Side-chain substitutions in a nanobody against Flowering-promoting factor 1-like protein 1

The target is Flowering-promoting factor 1-like protein 1 from rosids, in whole or in part: MITRILHYYGGSQQQRMRRKILLHLPTNEVVSSYGSLEKILKGLGWERYYSDADHLLQFHKRTSIDLISLPRDFSKFNSIHMYDIVVKNPNVFHVRDM

The starting binder is a nanobody of 122 residues: QVQLQESGGGLVQPGGSLRLSCAASGFTGGIIKMSWVRQAPGEGREWVSSILKVDGSTYYDDSVKGRFTIARDNVKNTLYLLMDSLKSDDTAVYYCTTMVPDEDGLIADHVWGQGTQVTVSS

The predicted pose of the binder on its target:
Amino acid sequence: MITRILHYYGGSQQQRMRRKILLHLPTNEVVSSYGSLEKILKGLGWERYYSDADHLLQFHKRTSIDLISLPRDFSKFNSIHMYDIVVKNPNVFHVRDM
Amino acid sequence: QVQLQESGGGLVQPGGSLRLSCAASGFTGGIIKMSWVRQAPGEGREWVSSILKVDGSTYYDDSVKGRFTIARDNVKNTLYLLMDSLKSDDTAVYYCTTMVPDEDGLIADHVWGQGTQVTVSS
Repeated sequence: MITRILHYYGGSQQQRMRRKILLHLPTNEVVSSYGSLEKILKGLGWERYYSDADHLLQFHKRTSIDLISLPRDFSKFNSIHMYDIVVKNPNVFHVRDM
Repeated sequence: QVQLQESGGGLVQPGGSLRLSCAASGFTGGIIKMSWVRQAPGEGREWVSSILKVDGSTYYDDSVKGRFTIARDNVKNTLYLLMDSLKSDDTAVYYCTTMVPDEDGLIADHVWGQGTQVTVSS
């Protein structure tokens, strides 16, 4: 019964259930950290792109025109970023309500 | 506010060569990666080659590896695609493209040129 889950799942019975989550379909696990997201993306062929923008976490893929650019602070990771990840990785991720 | 303009396409015989150019104008500091993409009639767009701004690393689709060379002129801010040993299957409109993060750091849109036609015909 921990506040971290309550924070982004909106899981208390007293809070509105409006949070989106990013699900990794092959493992059926919620992406709950950038550490886990980076491991998954790396397995999909994404590589870290290191720029001077300290506030961003960025990835590129050698065989694609696409880039992924995320706020470094995971608390700012929201549904807009989640849908972008889904579009750029077909059939791997799913965005849903809690 | 980046604009891209391709040139250098044309009609060429099989086995021939062409050099495509892509002139970038406007903002340049946010460019991370520049790419060539091609589209044959009635088909989807196909990634061809990319070059990274940060270190100049180059990548190629297997169908063009060894025949095409991507290069960037840092002074002229121009991307090139040197195409050798052209085949009829290379017939397509060739586009250059890049991505730049918005103010919030999201990369939602690509910037595209108008394209240049390459026709390989005997």

The site centres on a target loop running from Lys61 to Asp66, flanked by strands that carry Leu56, His60, Leu67 and Ser69. It extends to the target's Tyr49 in another loop and to its helical residues Ile80, His81, Asp84 and Lys88. The nanobody meets this surface with its three binding loops, CDR1 to CDR3, and some framework. Numbering is sequential along each chain and follows no antibody scheme.

Every structure and effect here is computed rather than measured, with outcomes judged by scoring a predicted interface. Each candidate is built on the current lead, at first the starting binder, and replaces it only by ranking higher.

What happens if we change Thr97 to Met in CDR3, where the threonine rests against target Ile65? Predicted binding is weaker. The candidate cannot be placed reliably on the target, so the idea that methionine is too long for this spot is only an inference.

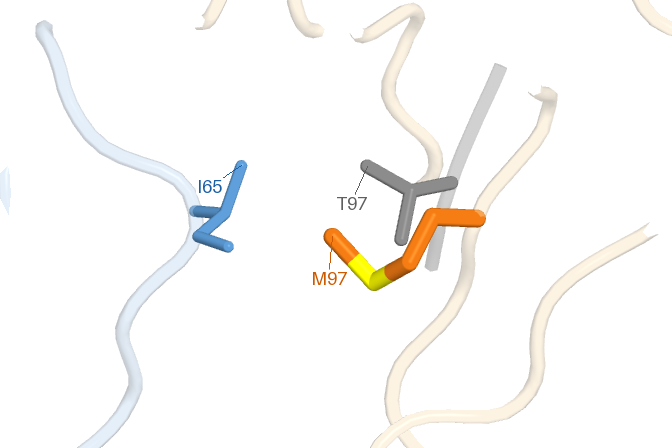
Thr97 to Met beside target Ile65, with the old side chain in gray, the new one in orange and target residues in blue. Each close-up shows one of several predicted models, with close polar atoms joined by dashes; the description keeps to bonds found in a majority of the models.

Does Pro101 to Ala matter, given that this CDR3 proline only grazes target Gln58? The score hardly moves, and the starting binder stays. Alanine finds no lasting contact, and there seems to be little to lose in this setting.

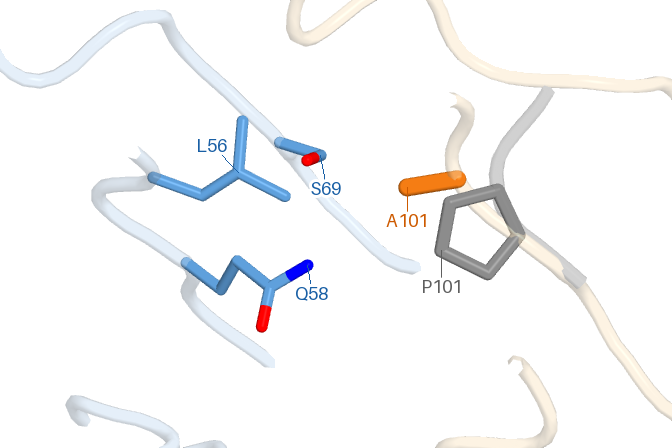
Pro101 to Ala, with target Leu56, Gln58 and Ser69.

Met99 in CDR3 lies against target Asp66 and Leu67, so what should Met99 to Pro do? It brings a predicted gain and becomes the current lead. Proline only brushes target Leu67, which binder Lys33 now contacts, and binder His110 loses its hydrogen bond to target Asp66. These contacts do not readily explain the gain. Perhaps proline's restricted backbone holds CDR3 in a useful shape.

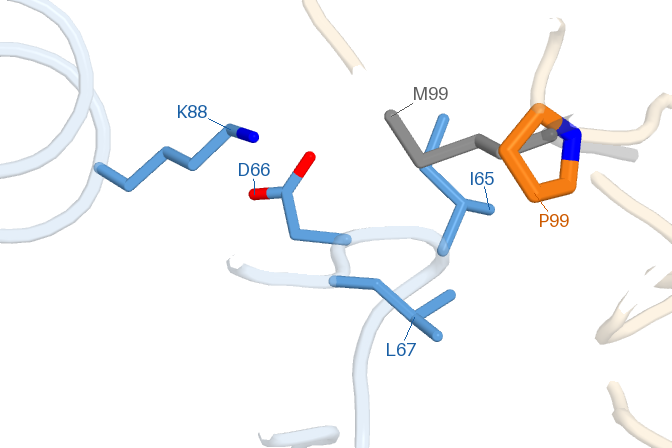
Met99 to Pro, with target Ile65, Asp66, Leu67 and Lys88.

Lys33 in CDR1 also hydrogen bonds to the backbone of target Lys61 and Ser64. How does Lys33 to Ala fare? The predicted loss is large, and no dependable pose emerges. Lysine's amino group can donate hydrogen bonds to backbone oxygens from a distance, which alanine cannot do, so the substitution probably removes an anchor.

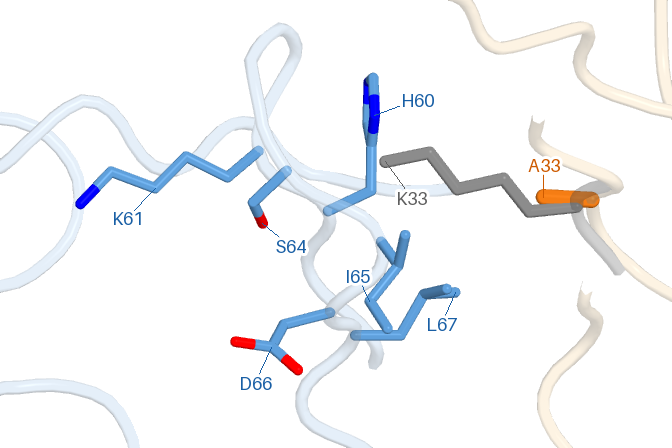
Lys33 to Ala laid onto the earlier design's pose, with target His60, Lys61 and Ser64 through Leu67.

What if Ile32 to Lys is combined with Lys33 to Gly? Ile32 touches target Tyr49 and Leu67 and bonds to that tyrosine through its backbone, while Lys33 holds the target's central loop. This is a far poorer predicted binder, with an uncertain placement. A lysine next door apparently cannot stand in for Lys33, though the blame cannot be divided between the substitutions.

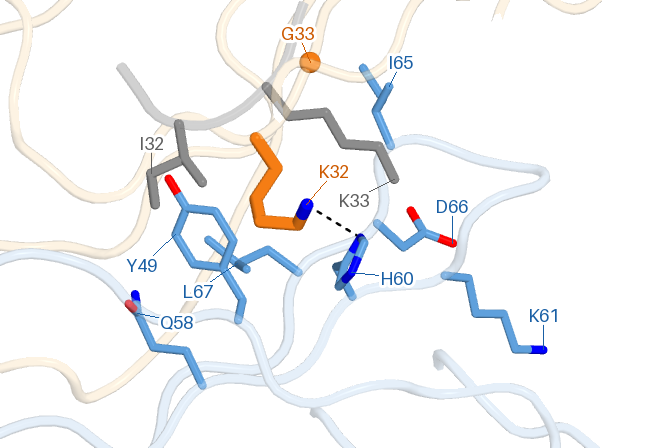
Ile32 to Lys and Lys33 to Gly, with target residues including Tyr49, His60, Lys61 and Leu67.

Gly105 in CDR3 makes a backbone hydrogen bond to target Ser69. What follows from Gly105 to Thr? Predicted binding is stronger, and the substitution is carried forward. Threonine sits against target Ile80, its backbone bonds to target His81 instead, and binder Leu106 gains contact with target His55 and Leu56. Some contacts elsewhere lapse, including that of binder Lys33 with target Leu67, but CDR3 seems to settle into a better fit.

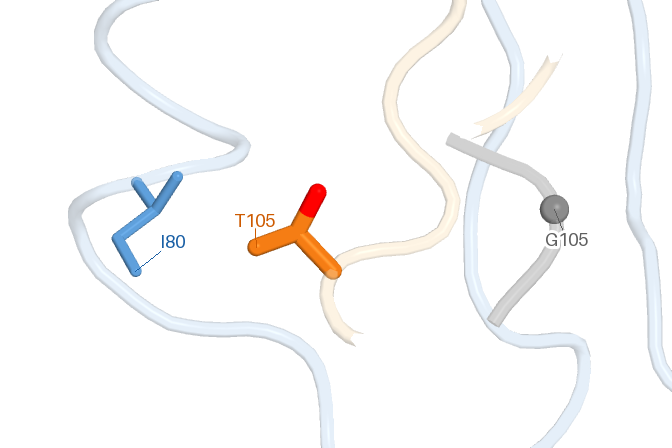
Gly105 to Thr beside target Ile80, with the old binder laid onto the new pose.

What about Ser50 to Tyr in CDR2, where serine scarcely reaches target Ser64? Predicted binding is about the same, so the current lead stands. Tyrosine leans on target Arg62 and bonds to its backbone. Other contacts come and go, with binder Lys33 losing a hydrogen bond to target His60, so the changes may cancel.

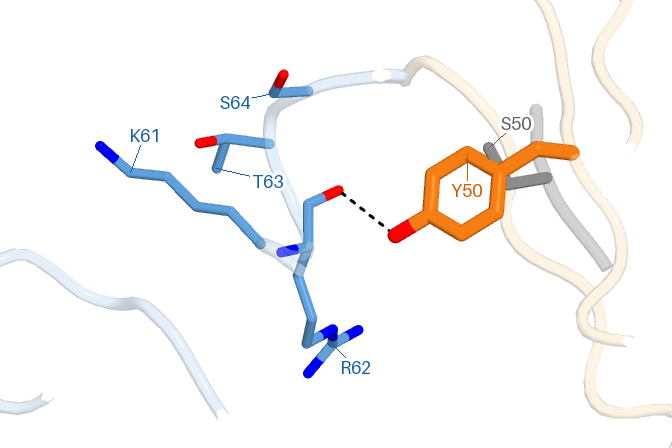
Ser50 to Tyr, with target Lys61, Arg62, Thr63 and Ser64.

Ile107 in CDR3 lies along target Ile80, His81 and Asp84. Does shortening it, Ile107 to Val, make a difference? The two designs are level by the score, and isoleucine stays. Valine reaches the same residues, which suggests that the extra carbon contributes little.

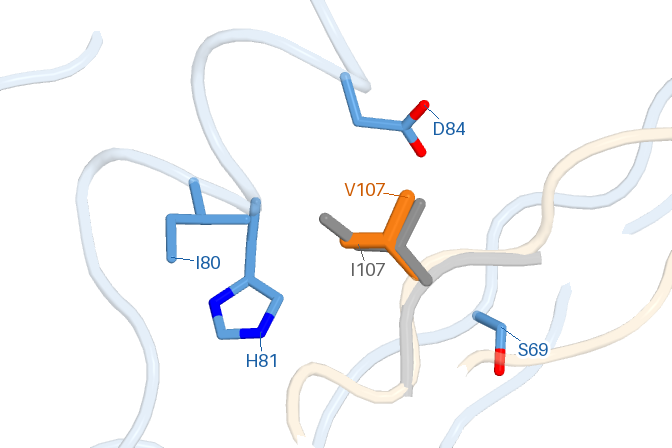
Ile107 to Val, with target Ser69, Ile80, His81 and Asp84.

How does Pro101 to Ala behave in the current lead, where proline lightly touches target Gln58 and Ser69? This time it is expected to reduce affinity. Alanine keeps only a faint contact with target Ser69, and binder Ser35 draws away from target Ile65. The altered CDR3 may depend more on this side chain, a reminder that one substitution can act differently in different backgrounds.

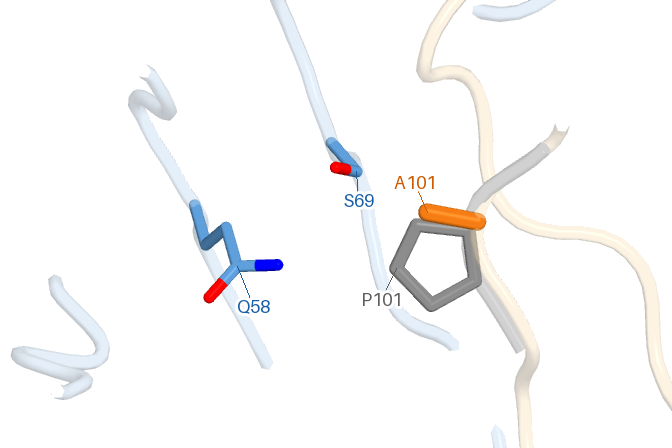
Pro101 to Ala, with target Gln58 and Ser69.

Lys53 in CDR2 just skims target Tyr49. What does reversing its charge with Lys53 to Asp do? There is no appreciable predicted change, and lysine is kept. Aspartate skims the same tyrosine, so charge appears to matter little at this edge.

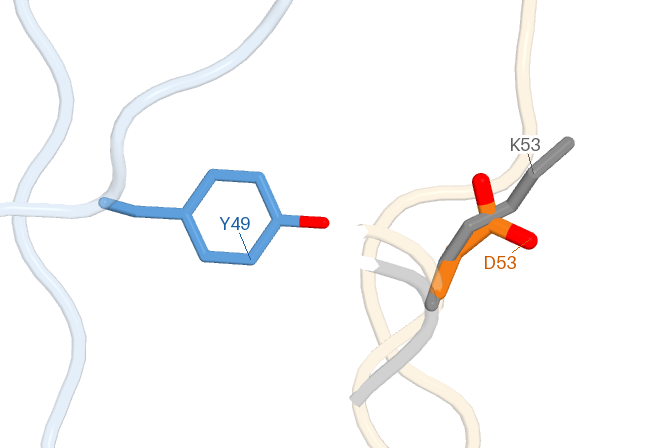
Lys53 to Asp beside target Tyr49.

And Val54 to Arg, where the CDR2 valine contacts target Tyr49 and bonds to it through the backbone? The candidate ranks alongside the current lead without displacing it. Arginine preserves both interactions and also reaches target Tyr50, while binder Asp109 comes close to target Asp84. Repulsion between these like charges might offset the added contact.

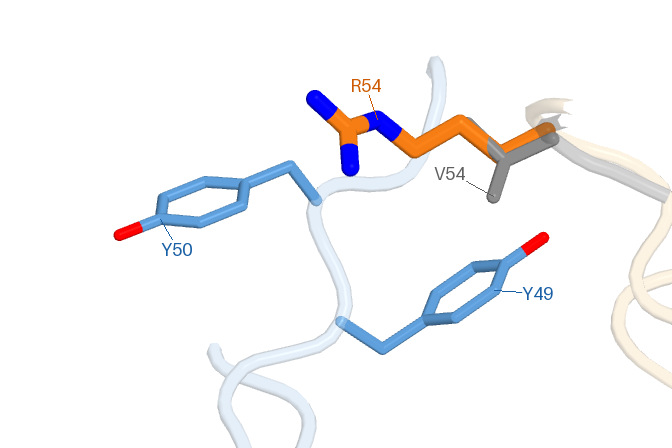
Val54 to Arg, with target Tyr49 and Tyr50.

With Thr105 in place, what becomes of Lys33 to Ala? The lysine now bonds to target His60 as well as to the backbone of target Lys61 and Ser64. The candidate is again far inferior by the score and lacks a trustworthy pose. The new CDR3 contacts seem unable to compensate for those hydrogen bonds.

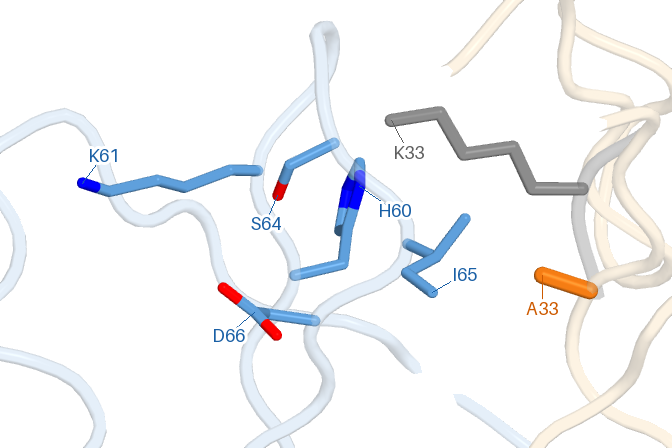
Lys33 to Ala, with target His60, Lys61, Ser64, Ile65 and Asp66.

Tyr59 in CDR2 rests on target Arg62, and Pro101 sits at the fringe of target Gln58 and Ser69. What do Tyr59 to Gln and Pro101 to Leu do together? The pair is expected to enhance affinity, and both enter the current lead. Glutamine maintains the contact with target Arg62, and leucine reaches target Leu56. Burying one leucine against another is a plausible cause, but neither substitution is tested alone.

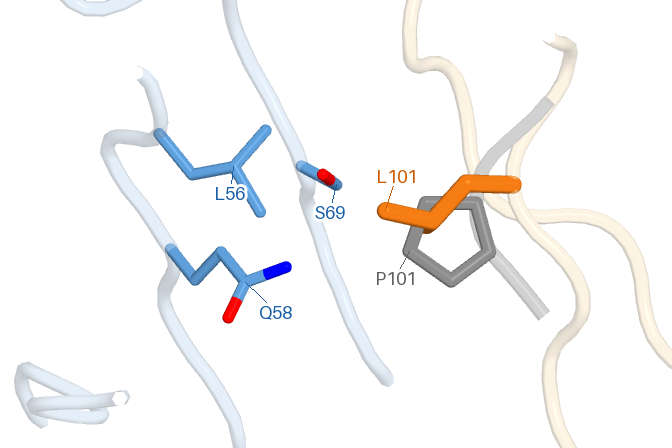
Pro101 to Leu, with target Leu56, Gln58 and Ser69.

How do Ser35 to Tyr in CDR1 and His110 to Met in CDR3 fare together? Serine is only marginally in contact with target Ile65, while histidine lies against it and bonds to its backbone. Predicted binding is essentially unchanged, and neither is kept. Both new side chains press on that isoleucine, but the histidine's hydrogen bond disappears, as does the one from binder Lys33 to target Ser64. Added nonpolar contact may simply be traded for lost polar contact.

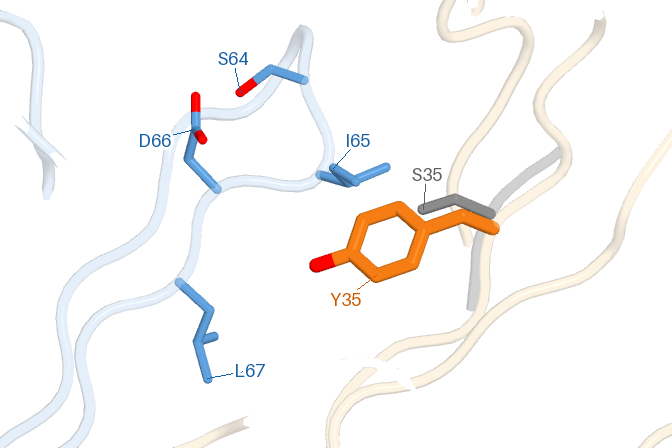
Ser35 to Tyr, with target Ser64, Ile65, Asp66 and Leu67.

Binder Gln59 lies against the positively charged target Arg62, so what would you expect of Gln59 to Asp? The score stays about where it is, and glutamine remains. Aspartate does form a salt bridge with that arginine, and binder Ser57 gains a hydrogen bond to it. The cost of stripping water from the charges may absorb the benefit.

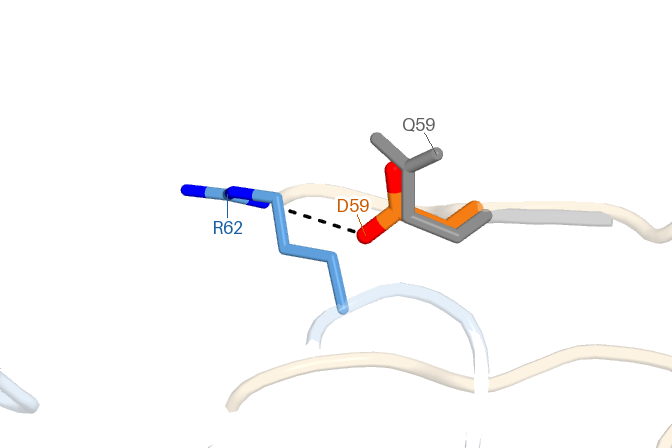
Gln59 to Asp beside target Arg62.

What of Ser57 to Thr with Ile107 to Trp? The CDR2 serine grazes target Arg62, and the isoleucine covers target Ile80, His81 and Asp84. The result is a predicted loss. Threonine has no stable partner, while tryptophan contacts target Ile80, Tyr83 and Asp84 and bonds to the Ile80 backbone. Binder Ala108, however, loses its contact with target Leu67 and its backbone bond to target Lys88. The bulky ring may displace its neighbour, although a role for the threonine cannot be excluded.

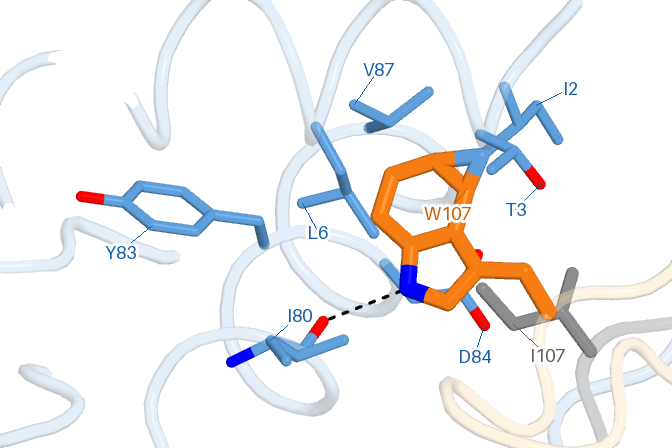
Ile107 to Trp, with target residues including Ile80, Tyr83, Asp84 and Val87.

Leu52 in CDR2 touches target Tyr49 and His60, and Leu106 in CDR3 nestles among target His55, Leu56 and Pro71, with a backbone bond to target Ser69. Where do Leu52 to Gly and Leu106 to Gly leave us? They give a poorer predicted binder. Gly106 retains only the backbone bond, and Gly52 hardly reaches target Tyr49. Binder Ile32 and Val54 lose their bonds to that tyrosine, though binder Lys53 gains one, along with a salt bridge to target Asp52. Lost hydrophobic contact and looser loops are likely causes, with each position's share unknown.

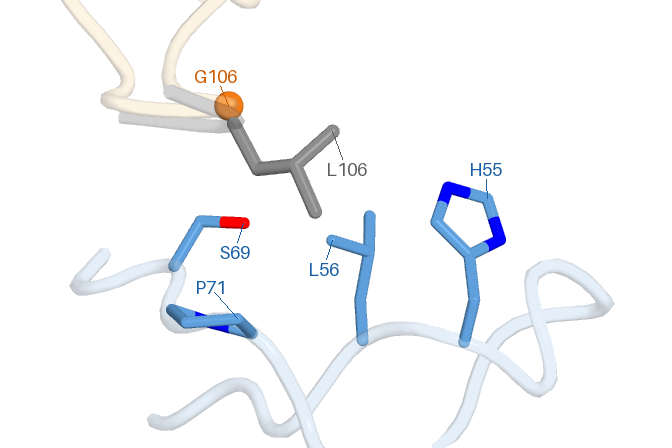
Leu106 to Gly, with target His55, Leu56, Ser69 and Pro71.

What does Lys33 to Gln do, putting a neutral amide where lysine bonds to target His60, Lys61 and Ser64? Predicted binding is weaker. Glutamine bonds to the backbone of target Ile65 instead, binder Leu52 parts from target His60, and binder Val54 loses its bond to target Tyr49. Being polar seems insufficient here, and lysine's reach or charge probably matters.

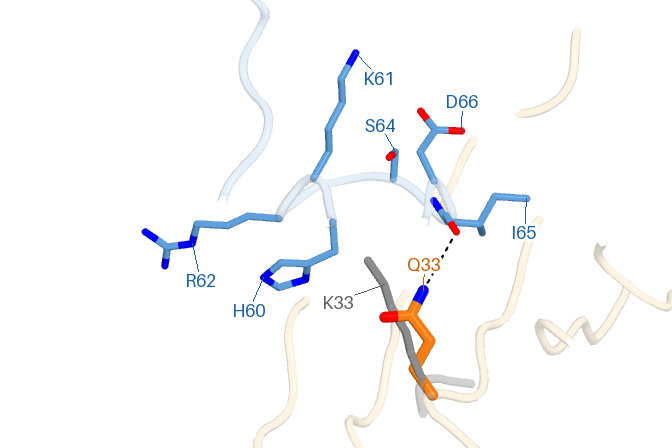
Lys33 to Gln, with target His60, Lys61, Arg62, Ser64, Ile65 and Asp66.

The best design of the series carries Tyr59 to Gln, Met99 to Pro, Pro101 to Leu and Gly105 to Thr. It is far superior to the starting binder by the score, and its interface is predicted with confidence.

Its sequence is: QVQLQESGGGLVQPGGSLRLSCAASGFTGGIIKMSWVRQAPGEGREWVSSILKVDGSTQYDDSVKGRFTIARDNVKNTLYLLMDSLKSDDTAVYYCTTPVLDEDTLIADHVWGQGTQVTVSS

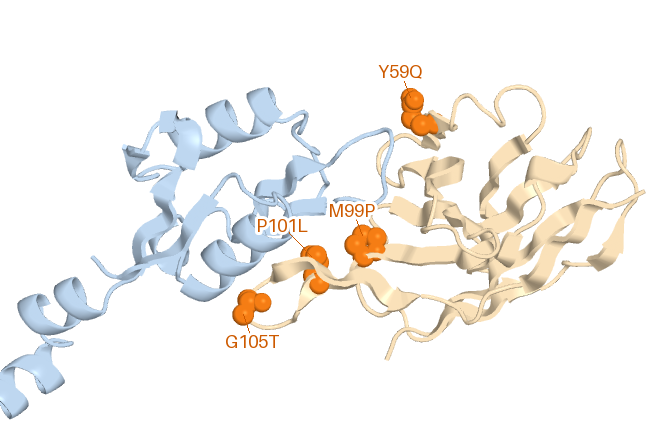
The whole final complex, with the target in pale blue, the binder in pale orange and side chains that differ from the start as orange spheres.

What, then, does this target want from a binder? Above all, the predictions favor lysine at binder position 33, bonding to target His60 and the backbone of the adjoining loop. In CDR3 they favor proline at 99, threonine at 105 against target Ile80, and a modest branched side chain, isoleucine or valine, at 107. Leucines at 101 and 106 beside target Leu56, and at 52 beside target Tyr49 and His60, also belong to the favored pattern, though that evidence comes from paired substitutions. Binder Ile32 and Val54 hold target Tyr49, while binder Thr97, His110 and Trp112 surround target Ile65.

The predictions disfavor replacing Lys33, putting methionine at 97, stripping the leucines at 52 and 106 together, and probably placing a bulky ring at 107. Alanine at 101 is also disfavored once Pro99 and Thr105 are present. Binder positions 50, 53, 54 and 59 tolerate the single substitutions tried, but added contacts there, even a salt bridge, bring no predicted gain.